# A minibinder against a Sulfuricurvum cytochrome c

The target, a class I cytochrome c from Sulfuricurvum: MMKKLLVLSVLGVSALCAADGAKLFGAKCAECHGGDGKDVSISGKAIAGDAATLTKLVGYKNGSFGGEQKATMQGSIAGLSDDDLKAIAAHVGTLK

The starting design, a 91-residue helical minibinder: SREERMLREMMPEMERIFGEYQRARAAGDEREARRVYRKLLKATVKWIALLQKVNERKAQRAGLAFAQFMAAVQAGEDPEPFLMLMKSTIQ

Here is the predicted structure of the unmutated complex.
């Protein structure tokens, strides 16, 4: 049973998907939220460590959630897939 | 309406901020350009939030255009097209 190399290849691809959250956060979020998720001068609230981030992002994308900045947040994530939002939310959850 | 008047009254300040940004970029003053860019972002977020109270559909279009504008700035493009969009939204 020497097919173990195929399993390792699949795991390697999965690891690459997990790394996209930090890049996406830097490109799409950090300008307004800060690289540490704590900038409040533009966004009004720190988001670092927020366990509800994925729920909020999904709600922003489909228009079912949002307050005063709903239109801005919806526009900022409009081109992102559900997998992209999951990766961003995982990254945000690691911020202190 | 009061909100519509406020949107129009904010335009001169937003135009001034755009001018500051363009001048800082032209002078190669990277620190000033970043400072003014953040000021512009803050003003634009407030403007879109006010527009949302008046017309949610227009605010959604403005939010999408704003995201495209930020991506264009990251690519080194001129912010002037987005300013023209904001001015036309309240005319």
């Amino acid at each position: 049973m020497m097919k173990k190399l195929l399993v390792l290849s699949v795991l390697g691809v999965s690891a690459l998907c997990a790394a996209d959250g930090a890049k996406l956060f830097g490109a799409k979020c950090a300008e307004c939220h800060g690289g540490d998720g704590k900038d409040v001068s533009i966004s009004g609230k720190a988001i670092a460590g927020d366990a509800a981030t994925l729920t909020k992002l999904v709600g922003y994308k489909n228009g079912s959630f949002g307050g005063e900045q709903k239109a801005t947040m919806q526009g900022s994530i409009a081109g992102l897939s559900d997998d992209d939002l999951k990766a961003i939310a995982a990254h945000v959850g690691t911020l202190k | 309406s009061r909100e519509e008047r406020m949107l129009r009254e904010m335009m001169p300040e937003m135009e001034r901020i755009f001018g500051e940004y363009q001048r800082a970029r032209a002078a190669g003053d990277e620190r000033e350009a970043r400072r003014v860019y953040r000021k512009l972002l803050k003003a634009t977020v407030k403007w879109i939030a006010l527009l949302q109270k008046v017309n949610e559909r227009k605010a959604q279009r403005a939010g999408l255009a704003f995201a495209q504008f930020m991506a264009a700035v990251q690519a080194g493009e001129d912010p002037e097209p987005f300013l023209m969009l904001m001015k036309s939204t309240i005319q």

The site spanned a helical stretch of the target around Glu31, a loop carrying Asp39, Ser41 and Ile42, and a loop and helix running from Gly67 to Ala78. The binder faced it with its second and third helices. All structures and effects below come from computational prediction and may differ from real binding.

## Arg38Asn/Leu64Met

The binder's Arg38 formed a salt bridge with the target's Asp39 and hydrogen bonds to Ser41 and the Glu31 backbone, while Leu64 grazed Gly75 and Ala78. Arg38Asn/Leu64Met was predicted to diminish binding. Met64 settled against the target's Ala78, but Asn38 found no lasting partner. Short and uncharged, asparagine probably could not replace arginine's polar network, although the two edits were not separated.

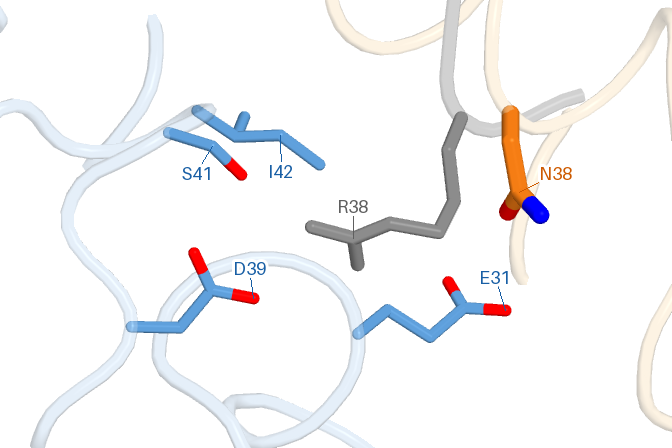
Arg38Asn near the target's Glu31, Asp39, Ser41 and Ile42, with the old side chain gray, the new one orange and target residues blue. Here and below, any dashes link polar atoms that lie close in one sampled model; the text goes by what most predictions agree on, which may be fewer bonds.

## Leu64Ile

Next, only the binder's Leu64, lying lightly against the target's Gly75 and Ala78, was changed. Isoleucine was predicted to be harmless, though no improvement, and the starting design was kept. Ile64 still brushed Gly75. Elsewhere, the binder's Tyr37 and Gln74 gained hydrogen bonds to the target's Glu31, with no net benefit.

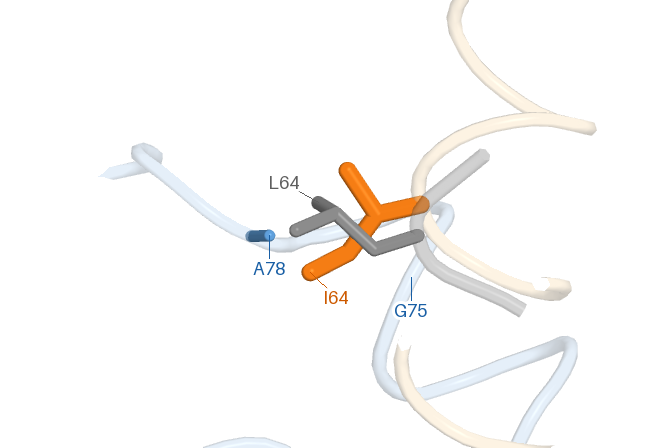
Leu64Ile beside the target's Gly75 and Ala78.

## Tyr37Leu/Lys42Glu

In the binder's second helix, Tyr37 rested on the target's Glu31 and Lys42 on its Ser41. Replacing them with leucine and glutamate left predicted binding about the same. Both new side chains made only glancing contact, while the binder's Met70 came to lie against Glu31, perhaps compensating.

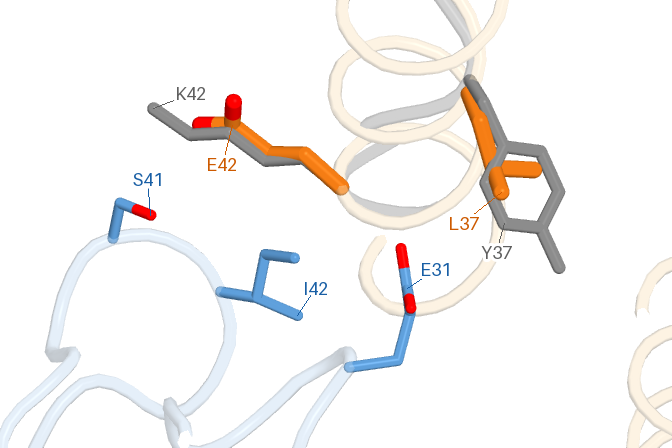
Tyr37Leu/Lys42Glu with the target's Glu31, Ser41 and Ile42.

## Arg38Val/Ile48Thr

This variant altered the binder's Arg38, partner of the target's Glu31, Asp39 and Ser41, and Ile48, which skimmed Ala71 and Thr72. The pair was predicted to be very harmful, and the binder could no longer be placed reliably. Valine's side chain offers neither charge nor hydrogen bonds, a likely cause, though Thr48 may have contributed.

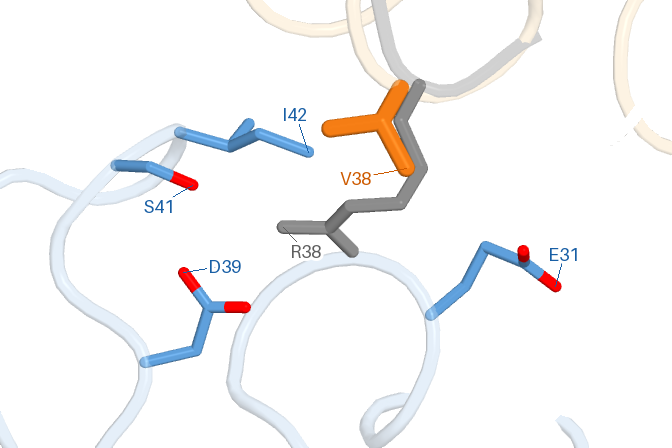
Arg38Val, overlaid on the earlier design's pose, near the target's Glu31, Asp39, Ser41 and Ile42.

## Gly63Lys/Leu64Met

Gly63, in the binder's third helix, lay just within reach of the target's Ala71, Thr72 and Gly75, with Leu64 near Gly75 and Ala78. Predicted binding diminished sharply with Gly63Lys/Leu64Met, and no dependable arrangement emerged. Met64 had been accommodated in an earlier complex, so suspicion fell on lysine, which may not fit where glycine let the helices approach.

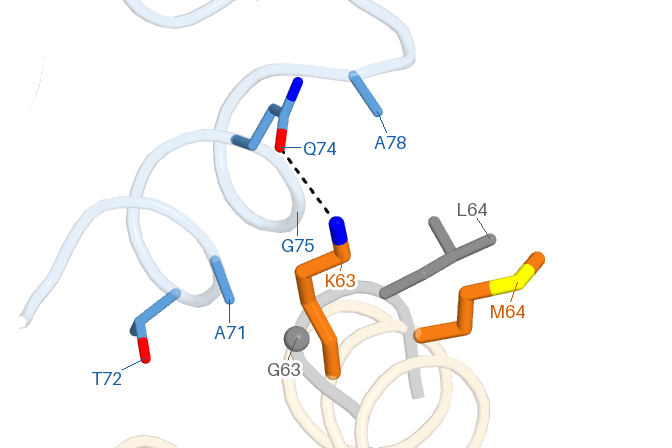
Gly63Lys/Leu64Met with the target's Ala71, Thr72, Gln74, Gly75 and Ala78.

## Gln60Leu/Phe66Tyr

The binder's Gln60 lightly touched the target's Ala71 and Gln74, and Phe66 leaned on Thr72. Changing them to leucine and tyrosine was predicted to be harmful. Leu60 met the target's Gln74 and Tyr66 stayed on Thr72, but the binder's Glu56 lost its salt bridge to the target's Lys70. That loss, or a poorly accommodated tyrosine hydroxyl, might have outweighed the added packing.

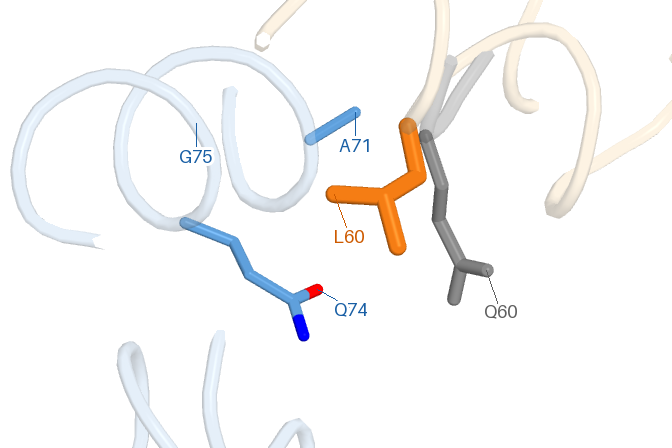
Gln60Leu near the target's Ala71, Gln74 and Gly75.

## Val36Ala

Val36, in the binder's second helix, had no persistent contact with the target. Trimming it to alanine was predicted to boost binding, and this variant became the best design so far. Ala36 made no lasting contact either, so the interface did not explain the gain. Alanine favors helices more than valine does and may have steadied the fold.

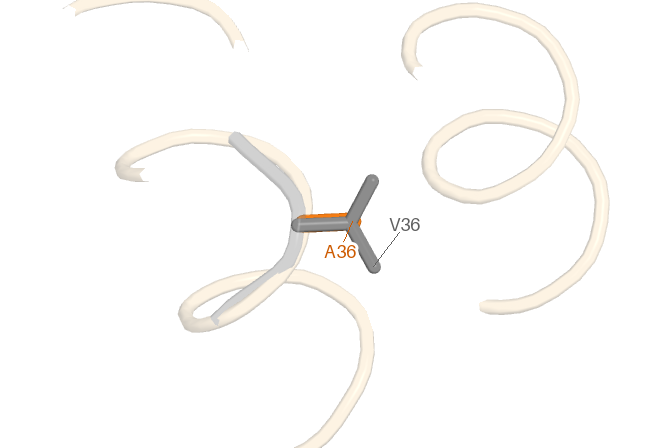
Val36Ala, with no target residue close enough to be shown.

## Glu30Arg/Arg61Ile

Neither Glu30 nor Arg61 of the binder engaged the target steadily. Together, Glu30Arg/Arg61Ile was predicted to be helpful, and both edits were carried forward with Val36Ala. The new residues also stayed out of the interface, but the binder's Tyr37 and Gln74 gained hydrogen bonds to the target's Glu31. Those bonds had appeared with Leu64Ile without benefit, so they were at most a partial explanation.

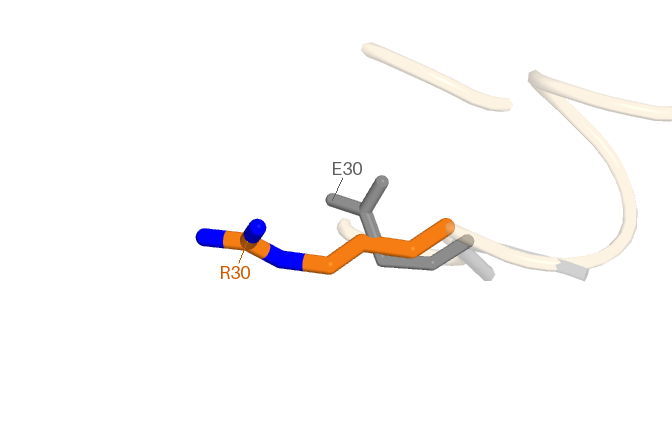
Glu30Arg, with no target residue near enough to appear.

## Leu41Ala

The binder's Leu41 nestled against the target's Glu31 and Ile42. Shortening it to alanine was predicted to diminish binding. Ala41 scarcely reached Ile42, and the binder's Tyr37 and Gln74 lost their hydrogen bonds to Glu31, although its Arg34 gained a salt bridge there. Leucine had probably filled a space that a methyl group could not.

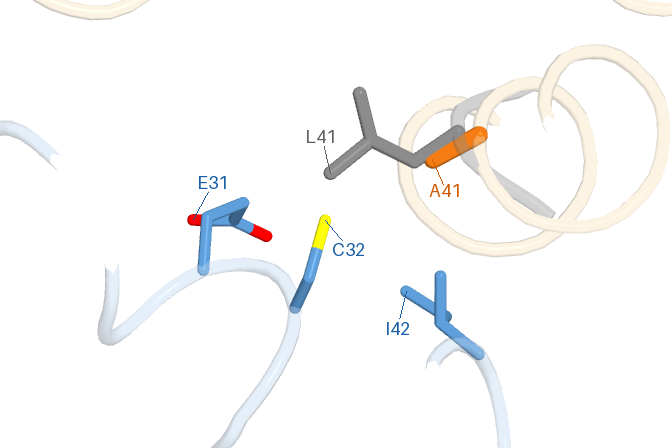
Leu41Ala with the target's Glu31, Cys32 and Ile42.

## Arg38Gly/Ala59Leu

Here the binder's Arg38, which reached the target's Asp39 and Ser41, became glycine, and Ala59, in faint contact with Ala71, became leucine. The variant was predicted to be severely harmful, with no trustworthy placement on the target. Glycine removed the polar side chain and tends to weaken helices, while leucine may have crowded Ala71. Either could have been responsible.

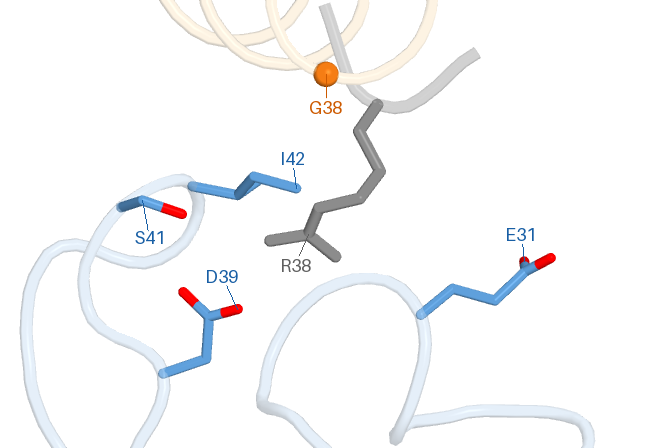
Arg38Gly, superimposed on the earlier design's pose, near the target's Glu31, Asp39, Ser41 and Ile42.

## Leu41Phe

The binder's Leu41, seated on the target's Glu31 and Ile42, was next replaced by phenylalanine. This was predicted to diminish binding greatly. The ring kept both neighbors and reached the target's Cys32, but the binder's Tyr37 came away from Glu31 and Arg38 lost its salt bridge to Asp39. With alanine apparently too small, phenylalanine seemed too bulky, gaining contact at its neighbors' expense.

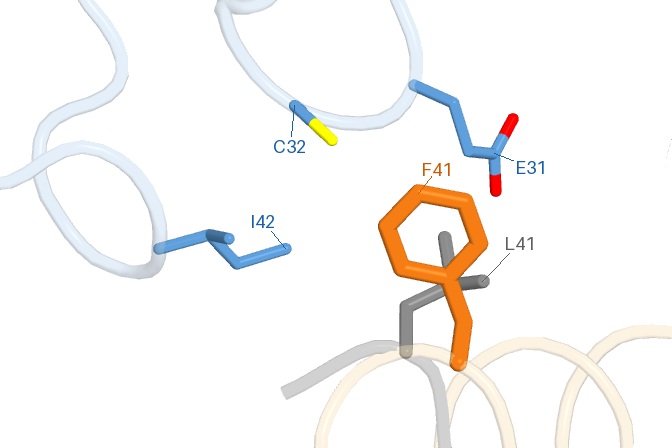
Leu41Phe against the target's Glu31, Cys32 and Ile42.

## Phe66Leu/Gln74Met

The binder's Phe66 covered the target's Thr72, and the binder's Gln74 hydrogen-bonded to Glu31 and the Ala27 backbone. Phe66Leu/Gln74Met was predicted to be harmful. Leu66 hardly reached Thr72, Met74 lay on Ala27 without either hydrogen bond, and Tyr37 lost its bond to Glu31. New salt bridges from the binder's Arg34 and Arg38 to Glu31 apparently did not offset the missing ring and amide.

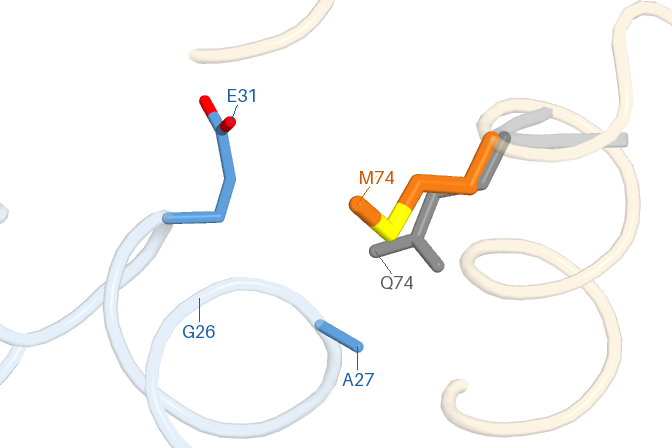
Gln74Met near the target's Gly26, Ala27 and Glu31.

## Leu41Arg/Ala49Met

These edits replaced the binder's Leu41, lying on the target's Glu31 and Ile42, and Ala49, lying on Glu68. Predicted binding diminished. Arg41 hydrogen-bonded to the Glu31 backbone but left Ile42, and Met49 extended to Gln69. Meanwhile, the binder's Arg38 lost its links to Glu31, Asp39 and Ser41. A second arginine one helical turn away may have displaced it, although Met49 could not be cleared.

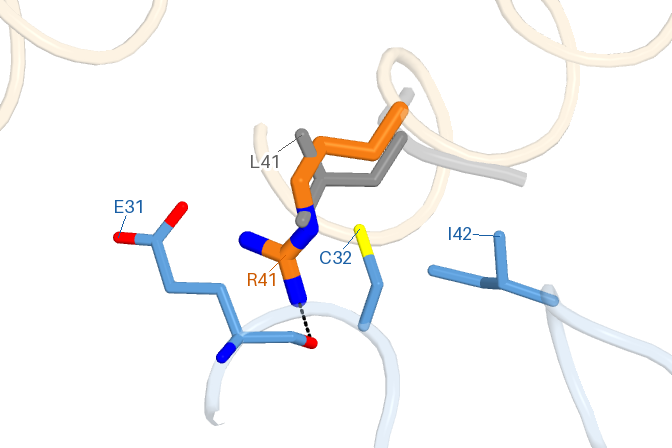
Leu41Arg with the target's Glu31, Cys32 and Ile42.

## Pro12Arg/Met70Arg

Pro12, in the binder's first helix, had no regular target contact, and its Met70 only brushed the target's Glu31 and Ser76. Arginine at both positions was predicted to boost binding, giving a new best design so far. Arg70 packed against Glu31 and hydrogen-bonded to Ser76, plausibly suiting this polar, acidic patch better than methionine. Arg12 stayed clear of the target, but removing a proline may have stabilized its helix, so neither edit could take sole credit.

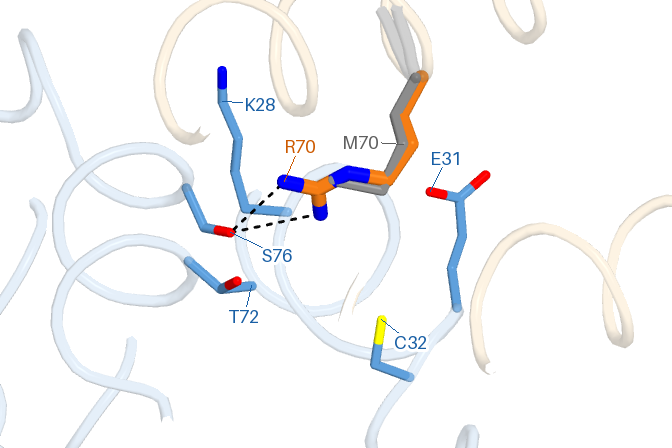
Met70Arg among the target's Lys28, Glu31, Cys32, Thr72 and Ser76.

## Arg38Lys/Val45Tyr

The binder's Arg38 held the target's Asp39 and Ser41, while Val45 sat against Gln69. Arg38Lys/Val45Tyr was predicted to be strongly harmful. Lys38 kept the salt bridge but not the bond to Ser41. Tyr45 touched the target's Ile42, Gln69 and Thr72, hydrogen-bonding to Gln69 and the Ser43 backbone. These contacts did not account for so large a loss, though the ring may have strained the fit and lysine lacks arginine's spread of hydrogen-bond donors.

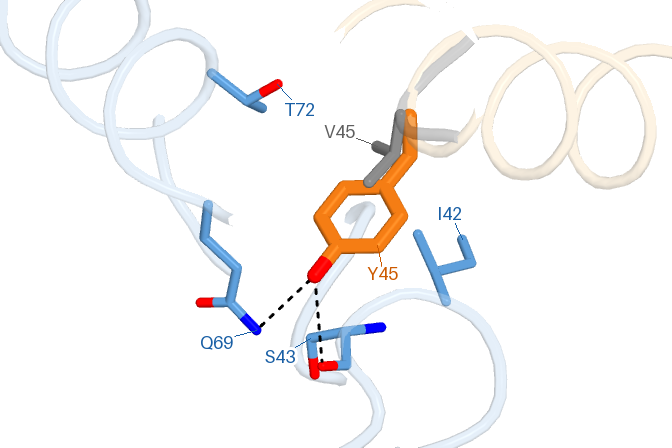
Val45Tyr with the target's Ile42, Ser43, Gln69 and Thr72.

## Gln22Glu

Gln22, in the binder's first helix, made no sustained contact with the target. Glutamate there was predicted to be harmless, with no clear gain, and was not carried forward. It too remained outside the interface, where the added charge presumably mattered little.

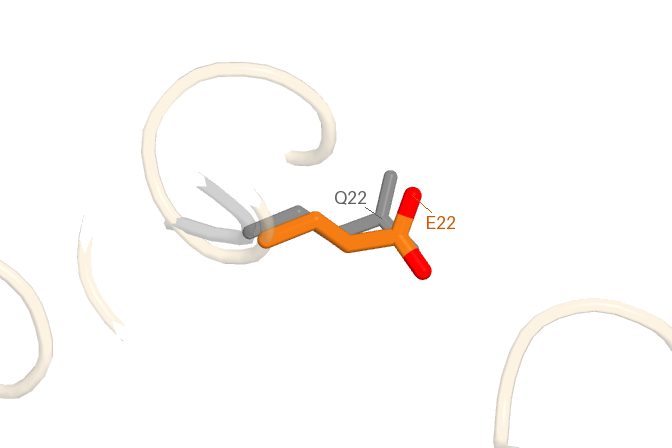
Gln22Glu, with no target residue close enough to be drawn.

## The final design and what the target favors

The best design overall carried Pro12Arg/Glu30Arg/Val36Ala/Arg61Ile/Met70Arg. It was predicted to bind far better than the starting design, with a confidently modelled interface.

Its sequence: SREERMLREMMREMERIFGEYQRARAAGDRREARRAYRKLLKATVKWIALLQKVNERKAQIAGLAFAQFRAAVQAGEDPEPFLMLMKSTIQ

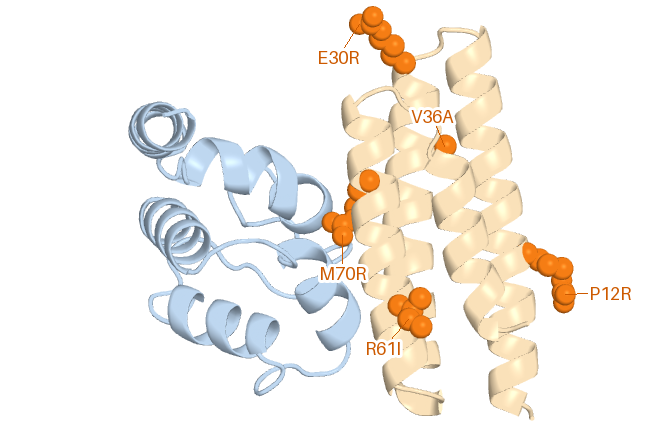
The final complex, with the target pale blue, the binder pale orange and side chains that differ from the start as orange spheres.

The predictions favored arginine at binder position 38, spanning the target's Asp39 and Ser41. Every replacement fared worse, though each came with a second edit. At binder position 41 they favored leucine, a medium-sized hydrophobic residue, against Glu31 and Ile42. Around the target's Glu31 they favored polar partners: the binder's Gln74, also bonded to the Ala27 backbone, and Arg70, also bonded to Ser76. Tyr37 joined them, although it and Lys42 had been replaceable together in the starting design.

Along the target's Gly67 to Thr72, the binder retained compact Val45 and Ala49, backbone hydrogen bonds from Gln52, and the Phe66 ring on Thr72. Four of the five retained edits lay outside the interface, suggesting that the supporting helices also deserved attention. The predictions argued against shrinking or enlarging the binder's Leu41, against giving up Arg38 and, less certainly, against adding bulk at positions 45, 59 and 63. Extra contacts were not favored when they came at the cost of the polar network around the target's Glu31 and Asp39.